# Mutating a minibinder against a phage nuclease

The binder covered a mostly helical surface on a nuclease from an unclassified Caudoviricetes phage, where exposed leucine, valine and alanine side chains lay among charged ones.

Target sequence, possibly a single domain: MTARFYPAQVVRWLDGDTLEVDIDQGFNGRQREHVRLLDYDAPESHQPLHDAATARAEELAPIGAWVTLESHKNSARSFIRWLGRIHLDDGRDVAKVLEAEGLTKAVALKLQL

Starting 85-residue minibinder: QKKKISIKELLALAKEVGKENPKLEALLATLVVQYPLKGKNKVEDLFSEENIKKIEERISGFSEKEKKAARKLIKRYIKELRKLQ

In silico complex, binder last:
Amino acid sequence: MTARFYPAQVVRWLDGDTLEVDIDQGFNGRQREHVRLLDYDAPESHQPLHDAATARAEELAPIGAWVTLESHKNSARSFIRWLGRIHLDDGRDVAKVLEAEGLTKAVALKLQL
Amino acid sequence: QKKKISIKELLALAKEVGKENPKLEALLATLVVQYPLKGKNKVEDLFSEENIKKIEERISGFSEKEKKAARKLIKRYIKELRKLQ
Repeated sequence: MTARFYPAQVVRWLDGDTLEVDIDQGFNGRQREHVRLLDYDAPESHQPLHDAATARAEELAPIGAWVTLESHKNSARSFIRWLGRIHLDDGRDVAKVLEAEGLTKAVALKLQL
Repeated sequence: QKKKISIKELLALAKEVGKENPKLEALLATLVVQYPLKGKNKVEDLFSEENIKKIEERISGFSEKEKKAARKLIKRYIKELRKLQ
């Protein structure tokens, strides 16, 4: 399994850990894909912080922004979607920012009392 | 006698604010999570010069109108935090 890096343009965020991108695969090849972020679980739609995590992801990587997609594509995910990371121009990883800020499913569960 | 705002009420406020500006919802939610209104933490310990600098850097890209709203929201949060001291 080998990580590959692609220029990608953000189409939309479905939630804090899932987005749709247009992947630039070189030679004017473009492919629209859904990406699930590695090592991060966003709050679910019924939990607190769900909309906040999505809004924060959109702030970090707005619709139309160019980002670097680190893809961990392999046969185990051939039916689901791409797994990977979104790297910003300043070197930050979107999922790591959201995790560090506590905009996570685990924290949302704790807030539900 | 002293009215204390709950975490749930703060998160509800964040959602109301987010109807107009999602960036402000995310900001308040981050404050609630990173600087929780629980325990005997002092405002000075939670909002050190380092933490204030991080917040200012985060909002540095906001419009001037958004920056004013963000600072008002942060001041409101600090006021609520002081009520719990």

All structures and binding effects here were computed, and none was measured. Each candidate was compared with the parent sequence, the best design up to that point. Mutations always refer to the binder.

## p.Pro22Ile, p.Lys23His and p.Val33Phe

In helix 2, Pro22 grazed target Ala55, Lys23 lay against target Glu59, and Val33 nestled among target Leu49, Gly102 and Val107. Predicted affinity decreased sharply, and no reliable binding arrangement emerged. Phenylalanine may have crowded its site, but the mutations could not be judged separately.

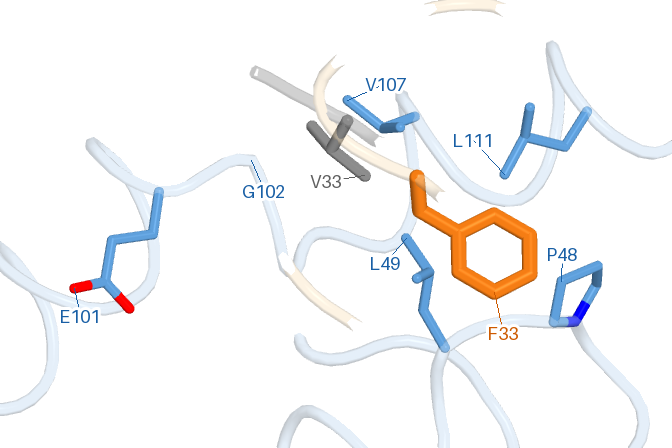
The p.Val33Phe site near target Leu49, Gly102 and Val107, with the old side chain gray, the new one orange and target residues blue. Only one of the repeated predictions is pictured each time, with dashes for its possible hydrogen bonds; some don't hold up in repeat predictions, and the text doesn't count them.

## p.Ile7Val, p.Glu25Tyr and p.Phe62Trp

Binder Ile7 touched target Leu111, Glu25 met target Asp51 and Ala52, and the loop residue Phe62 rested on target Glu59. The candidate ranked about level with the parent sequence. All kept their partners, while tyrosine removed a like-charge pairing with Asp51 and tryptophan added a hydrogen bond to Glu59, without net benefit.

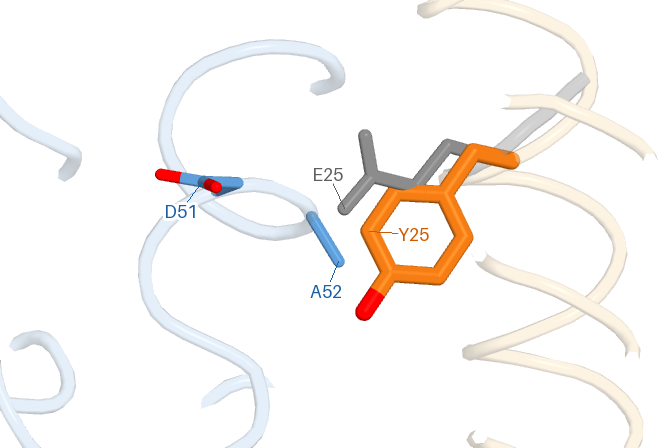
The p.Glu25Tyr site beside target Asp51 and Ala52.

## p.Glu25Ile, p.Ala26Phe and p.Ala29Arg

Alongside binder Glu25, Ala26 sat against target Ala55 and Arg56, while Ala29 brushed target Leu49, Ala52 and Leu103. This combination was predicted to diminish binding greatly. The complex could not be modelled with confidence, perhaps because large side chains replaced alanines where the helices approached closely.

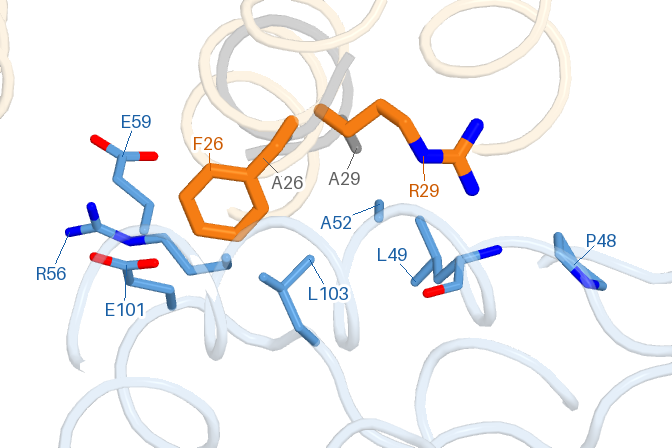
The p.Ala26Phe and p.Ala29Arg sites, overlaid on the parent's pose, near target Leu49, Ala52 and Arg56.

## p.Glu25Tyr

Here only the glutamate facing target Asp51 and Ala52 changed. The candidate ranked worse, and its placement was uncertain. Removing the apparent charge repulsion was evidently insufficient by itself.

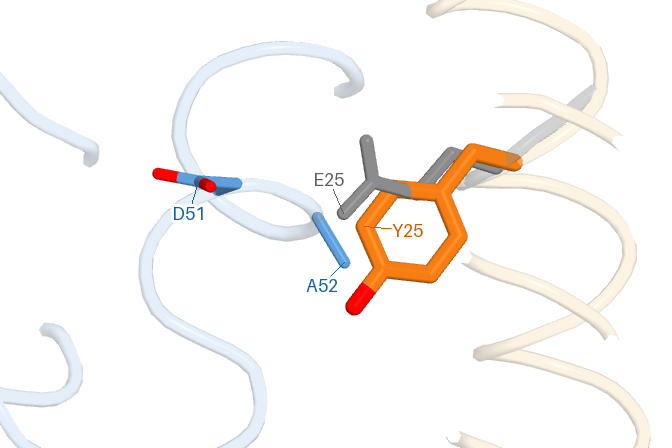
The p.Glu25Tyr site with target Asp51 and Ala52.

## p.Lys4Pro, p.Glu25Tyr and p.Phe62Trp

Binder Lys4, in a loop, had no steady target partner; Glu25 faced target Asp51 and Ala52, and Phe62 touched target Glu59. Predicted affinity increased, and all three mutations entered the parent sequence.

Tyr25 lay against Asp51 and Ala52, and Trp62 hydrogen-bonded to Glu59, as an indole NH can and a phenyl ring cannot. Binder Leu11 also gained contact with target Leu49, and binder Ala26 with target Ala52. These features had appeared in the neutral candidate containing p.Ile7Val too, so retaining Ile7 or stiffening the loop with Pro4, which made no steady contact, may have mattered. No single mutation could take the credit.

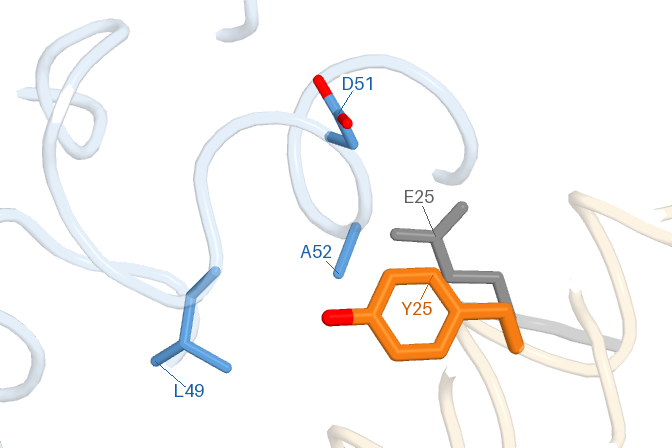
The p.Glu25Tyr site near target Leu49, Asp51 and Ala52.

## p.Ile52Arg

Binder Ile52, in helix 3, had no lasting contact with the target. Its replacement was expected to enhance affinity and was carried forward. Arginine made no such contact either, so the interface offered no direct explanation.

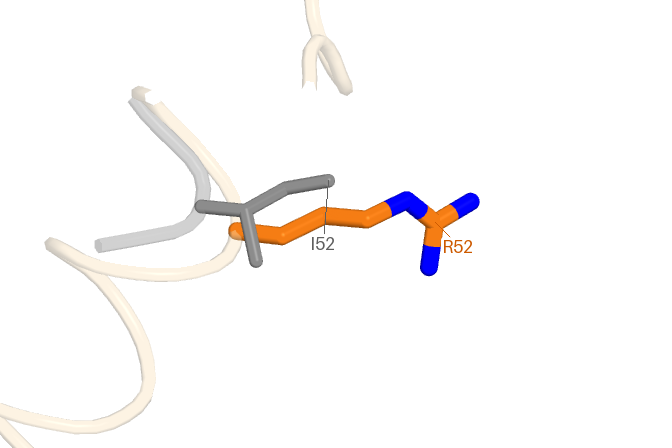
The p.Ile52Arg site, with no target residue close enough to draw.

## p.Leu11Lys, p.Pro22Val and p.Thr30Arg

Binder Leu11 touched target Leu49 and Leu111, Pro22 skimmed target Ala55, and Thr30 leaned on target Glu101. The candidate was far inferior by the score and yielded no dependable complex. Placing a charge against leucines was one plausible cause among the three changes.

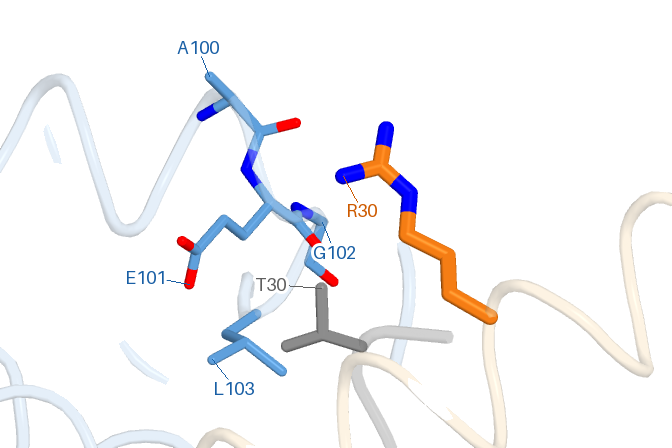
The p.Thr30Arg site, overlaid on the parent's pose, near target Glu101 and Leu103.

## p.Glu49Lys

Binder Glu49, in helix 3, did not engage the target. Reversing its charge left predicted affinity essentially unchanged, and the mutation was not kept. Lysine likewise found no partner.

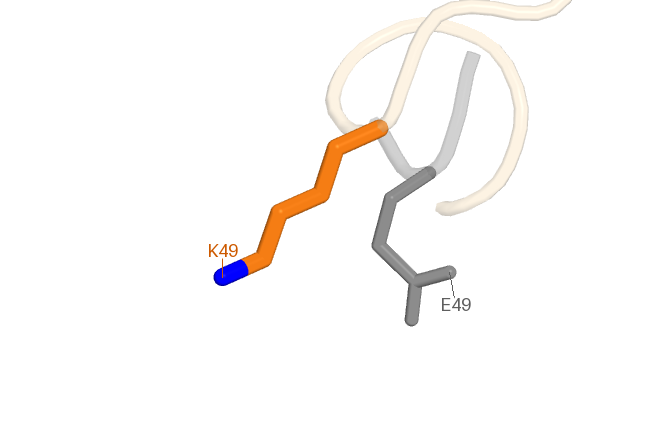
The p.Glu49Lys site, with no target residue close enough to draw.

## p.Ala29Met

Binder Ala29 only grazed target Leu49 and Ala52. Methionine was predicted to diminish binding severely. It pressed against both residues, but binder Leu11 lost target Leu49, and binder Val33 lost target Gly102 and Val107. The longer side chain probably acted as a wedge, filling one spot while lifting its neighbors away.

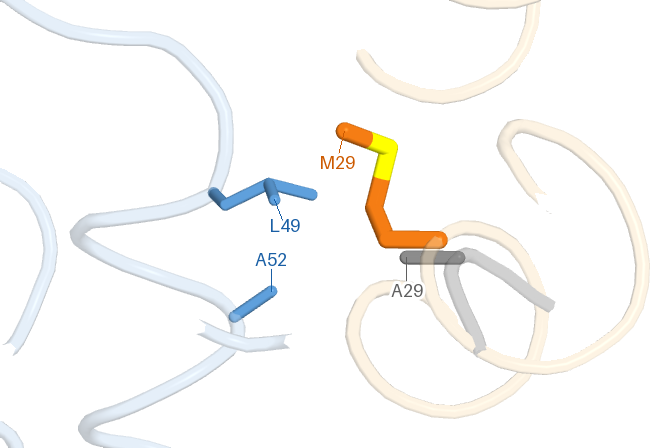
The p.Ala29Met site beside target Leu49 and Ala52.

## p.Pro36Ala

Binder Pro36 lay in helix 2 without a steady target contact. The candidate ranked better and became the parent sequence. Alanine also stayed clear of the target. Because proline lacks the backbone NH used in helical hydrogen bonding, its removal may have steadied the main binding helix.

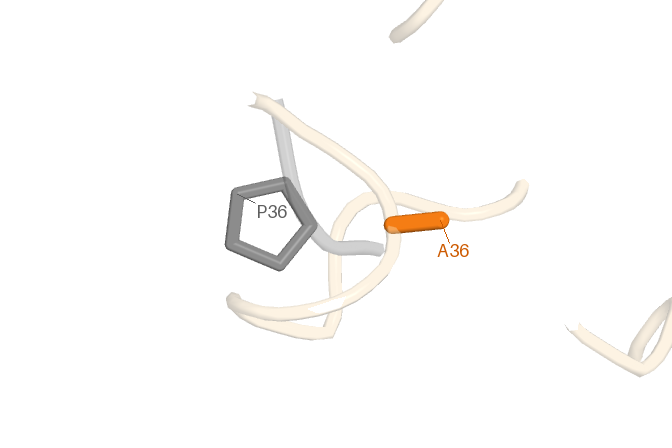
The p.Pro36Ala site, with no target residue close enough to draw.

## p.Val33Ala

Binder Val33 bridged target Leu49, Gly102 and Val107. Shortening it was expected to reduce affinity substantially. Alanine retained only Gly102, and although binder Leu37 reached target Val107, Trp62 no longer rested on target Glu59. Valine's branches seemed to supply nonpolar contact that this parent sequence needed.

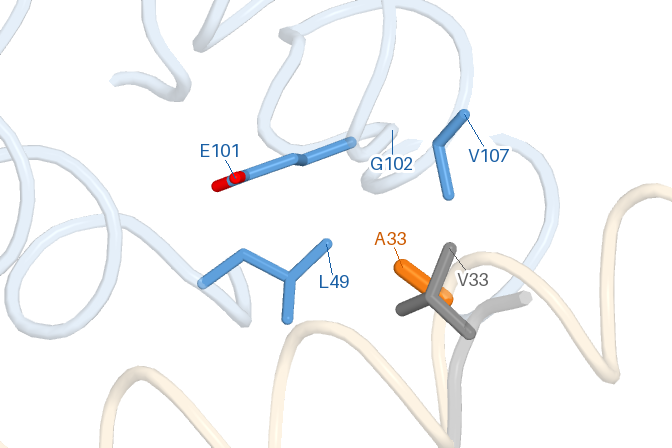
The p.Val33Ala site near target Leu49, Gly102 and Val107.

## p.Ala26Arg

Binder Ala26 fitted against target Ala52, Ala55 and Arg56. With arginine, predicted affinity decreased steeply, and no credible docking was found. A site suited to a methyl group probably had little room for a long side chain, particularly a positive one beside Arg56.

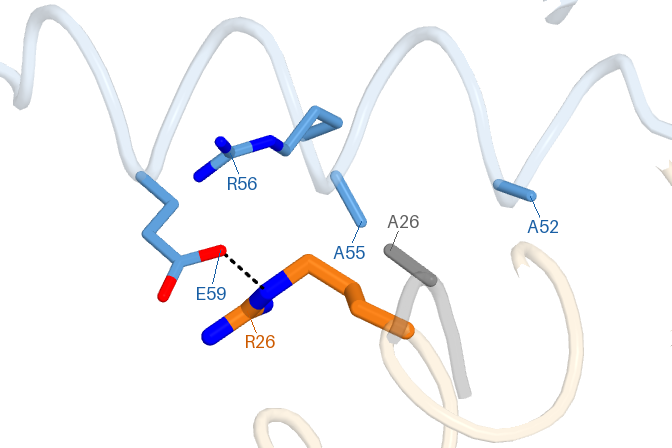
The p.Ala26Arg site near target Ala52, Ala55, Arg56 and Glu59.

## p.Tyr25Arg

Binder Tyr25 covered target Asp51 and Ala52. The candidate ranked far worse. Arginine formed no persistent contact, despite its potential to pair with Asp51. In this background, the ring's packing apparently mattered more than an opposite charge.

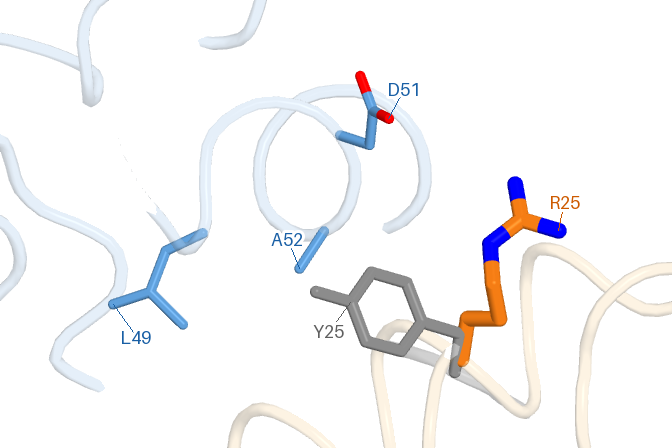
The p.Tyr25Arg site near target Leu49, Asp51 and Ala52.

## p.Lys23Leu

Binder Lys23 ran alongside target Glu59. Leucine was expected to reduce affinity markedly, and the binder's position became uncertain. Lysine's flexibility and positive charge may have suited this acidic neighbor, even without a modelled salt bridge.

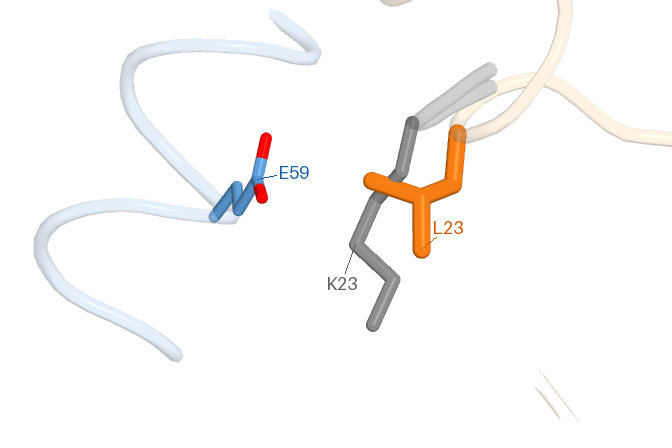
The p.Lys23Leu site, overlaid on the parent's pose, beside target Glu59.

## p.Trp62Val

Binder Trp62 both rested on target Glu59 and hydrogen-bonded to it. Valine proved much inferior by the score. It had no steady contact, and binder Arg58 lost its salt bridge to target Glu101, although binder Lys15 gained one to target Asp51. Valine presumably lacked the reach of an aromatic ring, as well as tryptophan's hydrogen-bond donor.

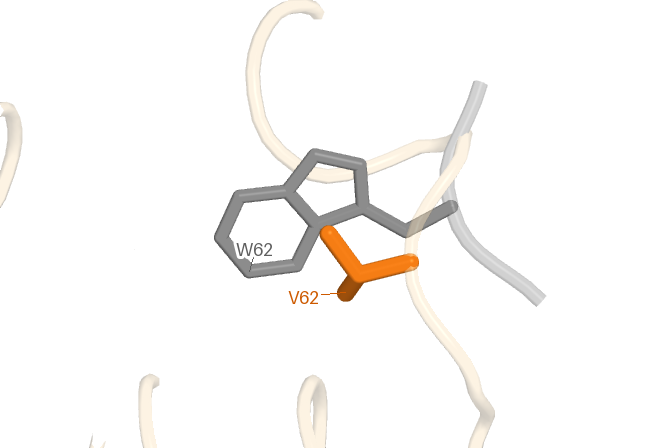
The p.Trp62Val site, with the old binder overlaid on the new pose and no target residue close enough to draw.

## p.Leu11Ala

Binder Leu11, in helix 1, met target Leu49. Truncation was predicted to diminish binding strongly. Alanine fell short of the target, and binder Thr30 and Arg58 both lost their interactions with target Glu101. The leucine pairing may therefore have helped position the wider interface.

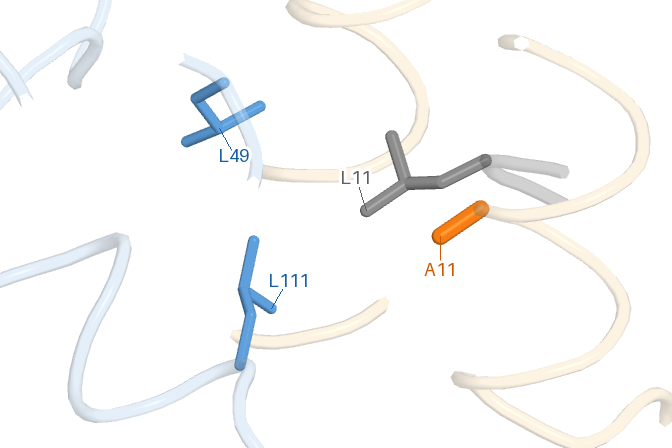
The p.Leu11Ala site near target Leu49 and Leu111.

## p.Thr30Val

Binder Thr30 lay against target Glu101. Exchanging its hydroxyl for a methyl barely altered predicted affinity, and the parent sequence stood. Valine added target Leu103, binder Ile7 and Leu11 reached target Leu113, and binder Lys15 paired with target Asp51. Lost packing between binder Val33 and target Val107, and between binder Trp62 and target Glu59, may have offset those gains.

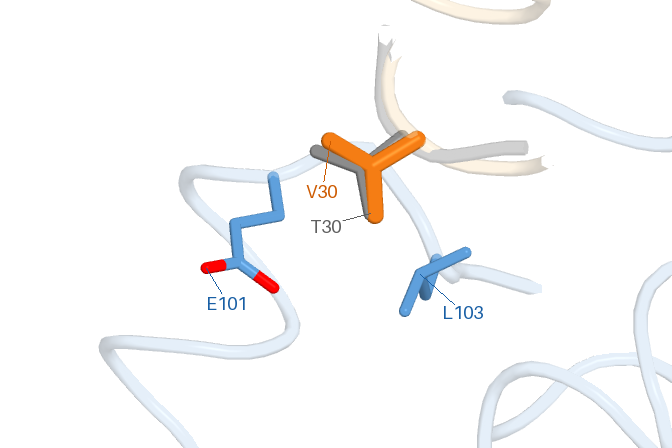
The p.Thr30Val site beside target Glu101 and Leu103.

## p.Ile7Pro, p.Val33Ala and p.Ala70Gly

Binder Ile7 touched target Leu111, Val33 spanned target Leu49, Gly102 and Val107, and Ala70 in helix 4 had no target partner. The candidate ranked about the same and was not adopted.

Pro7 scarcely reached Leu111, Ala33 kept only Gly102, Gly70 stayed uninvolved, and Trp62 lost its packing on target Glu59. However, binder Leu11 met target Pro48, and binder Gln34 hydrogen-bonded to the backbone of target Ala100 and Glu101. This rearrangement may explain why alanine at position 33 was tolerated here but costly alone.

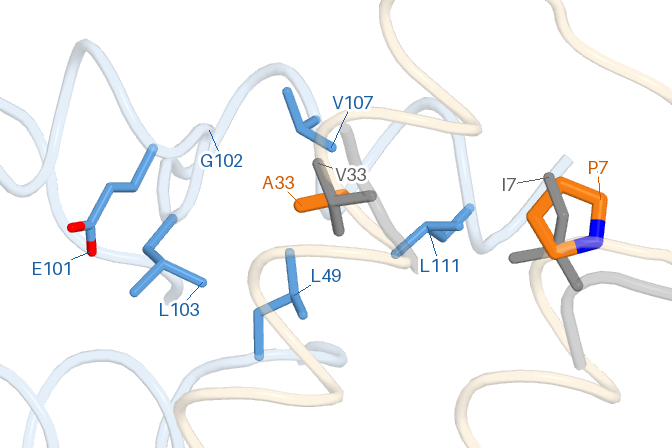
The p.Val33Ala and p.Ile7Pro sites near target Leu49, Gly102, Val107 and Leu111.

## The resulting design

The best design carried p.Lys4Pro, p.Glu25Tyr, p.Pro36Ala, p.Ile52Arg and p.Phe62Trp. It ranked far better than the starting design, with a confidently predicted interface.

Final sequence: QKKPISIKELLALAKEVGKENPKLYALLATLVVQYALKGKNKVEDLFSEENRKKIEERISGWSEKEKKAARKLIKRYIKELRKLQ

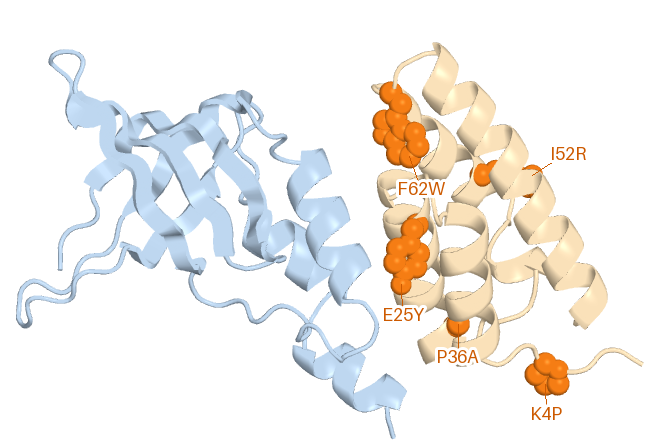
The whole final complex, with the target pale blue, the binder pale orange and side chains that differ from the start as orange spheres.

## What this target wants from a binder

The predictions favored medium-sized nonpolar side chains over the target's Leu49, Val107 and Leu111, supplied by binder Leu11, Val33 and Ile7. Against the target helix bearing Ala52 and Ala55, they favored alanines at binder positions 26 and 29. Tyr25 suited target Asp51 and Ala52, though only alongside other mutations.

Around target Glu59, the preferred partners were binder Lys23 and the hydrogen-bonding Trp62, with Arg58 forming salt bridges to both Glu59 and Glu101. Binder position 30 accepted threonine or valine. Away from the interface, the predictions favored binder Ala36 over proline and Arg52 over isoleucine.

They argued against enlarging binder positions 26 or 29, trimming 11, 33 or 62 in isolation, replacing Lys23 with leucine, and introducing arginine merely because an acidic target residue lay nearby.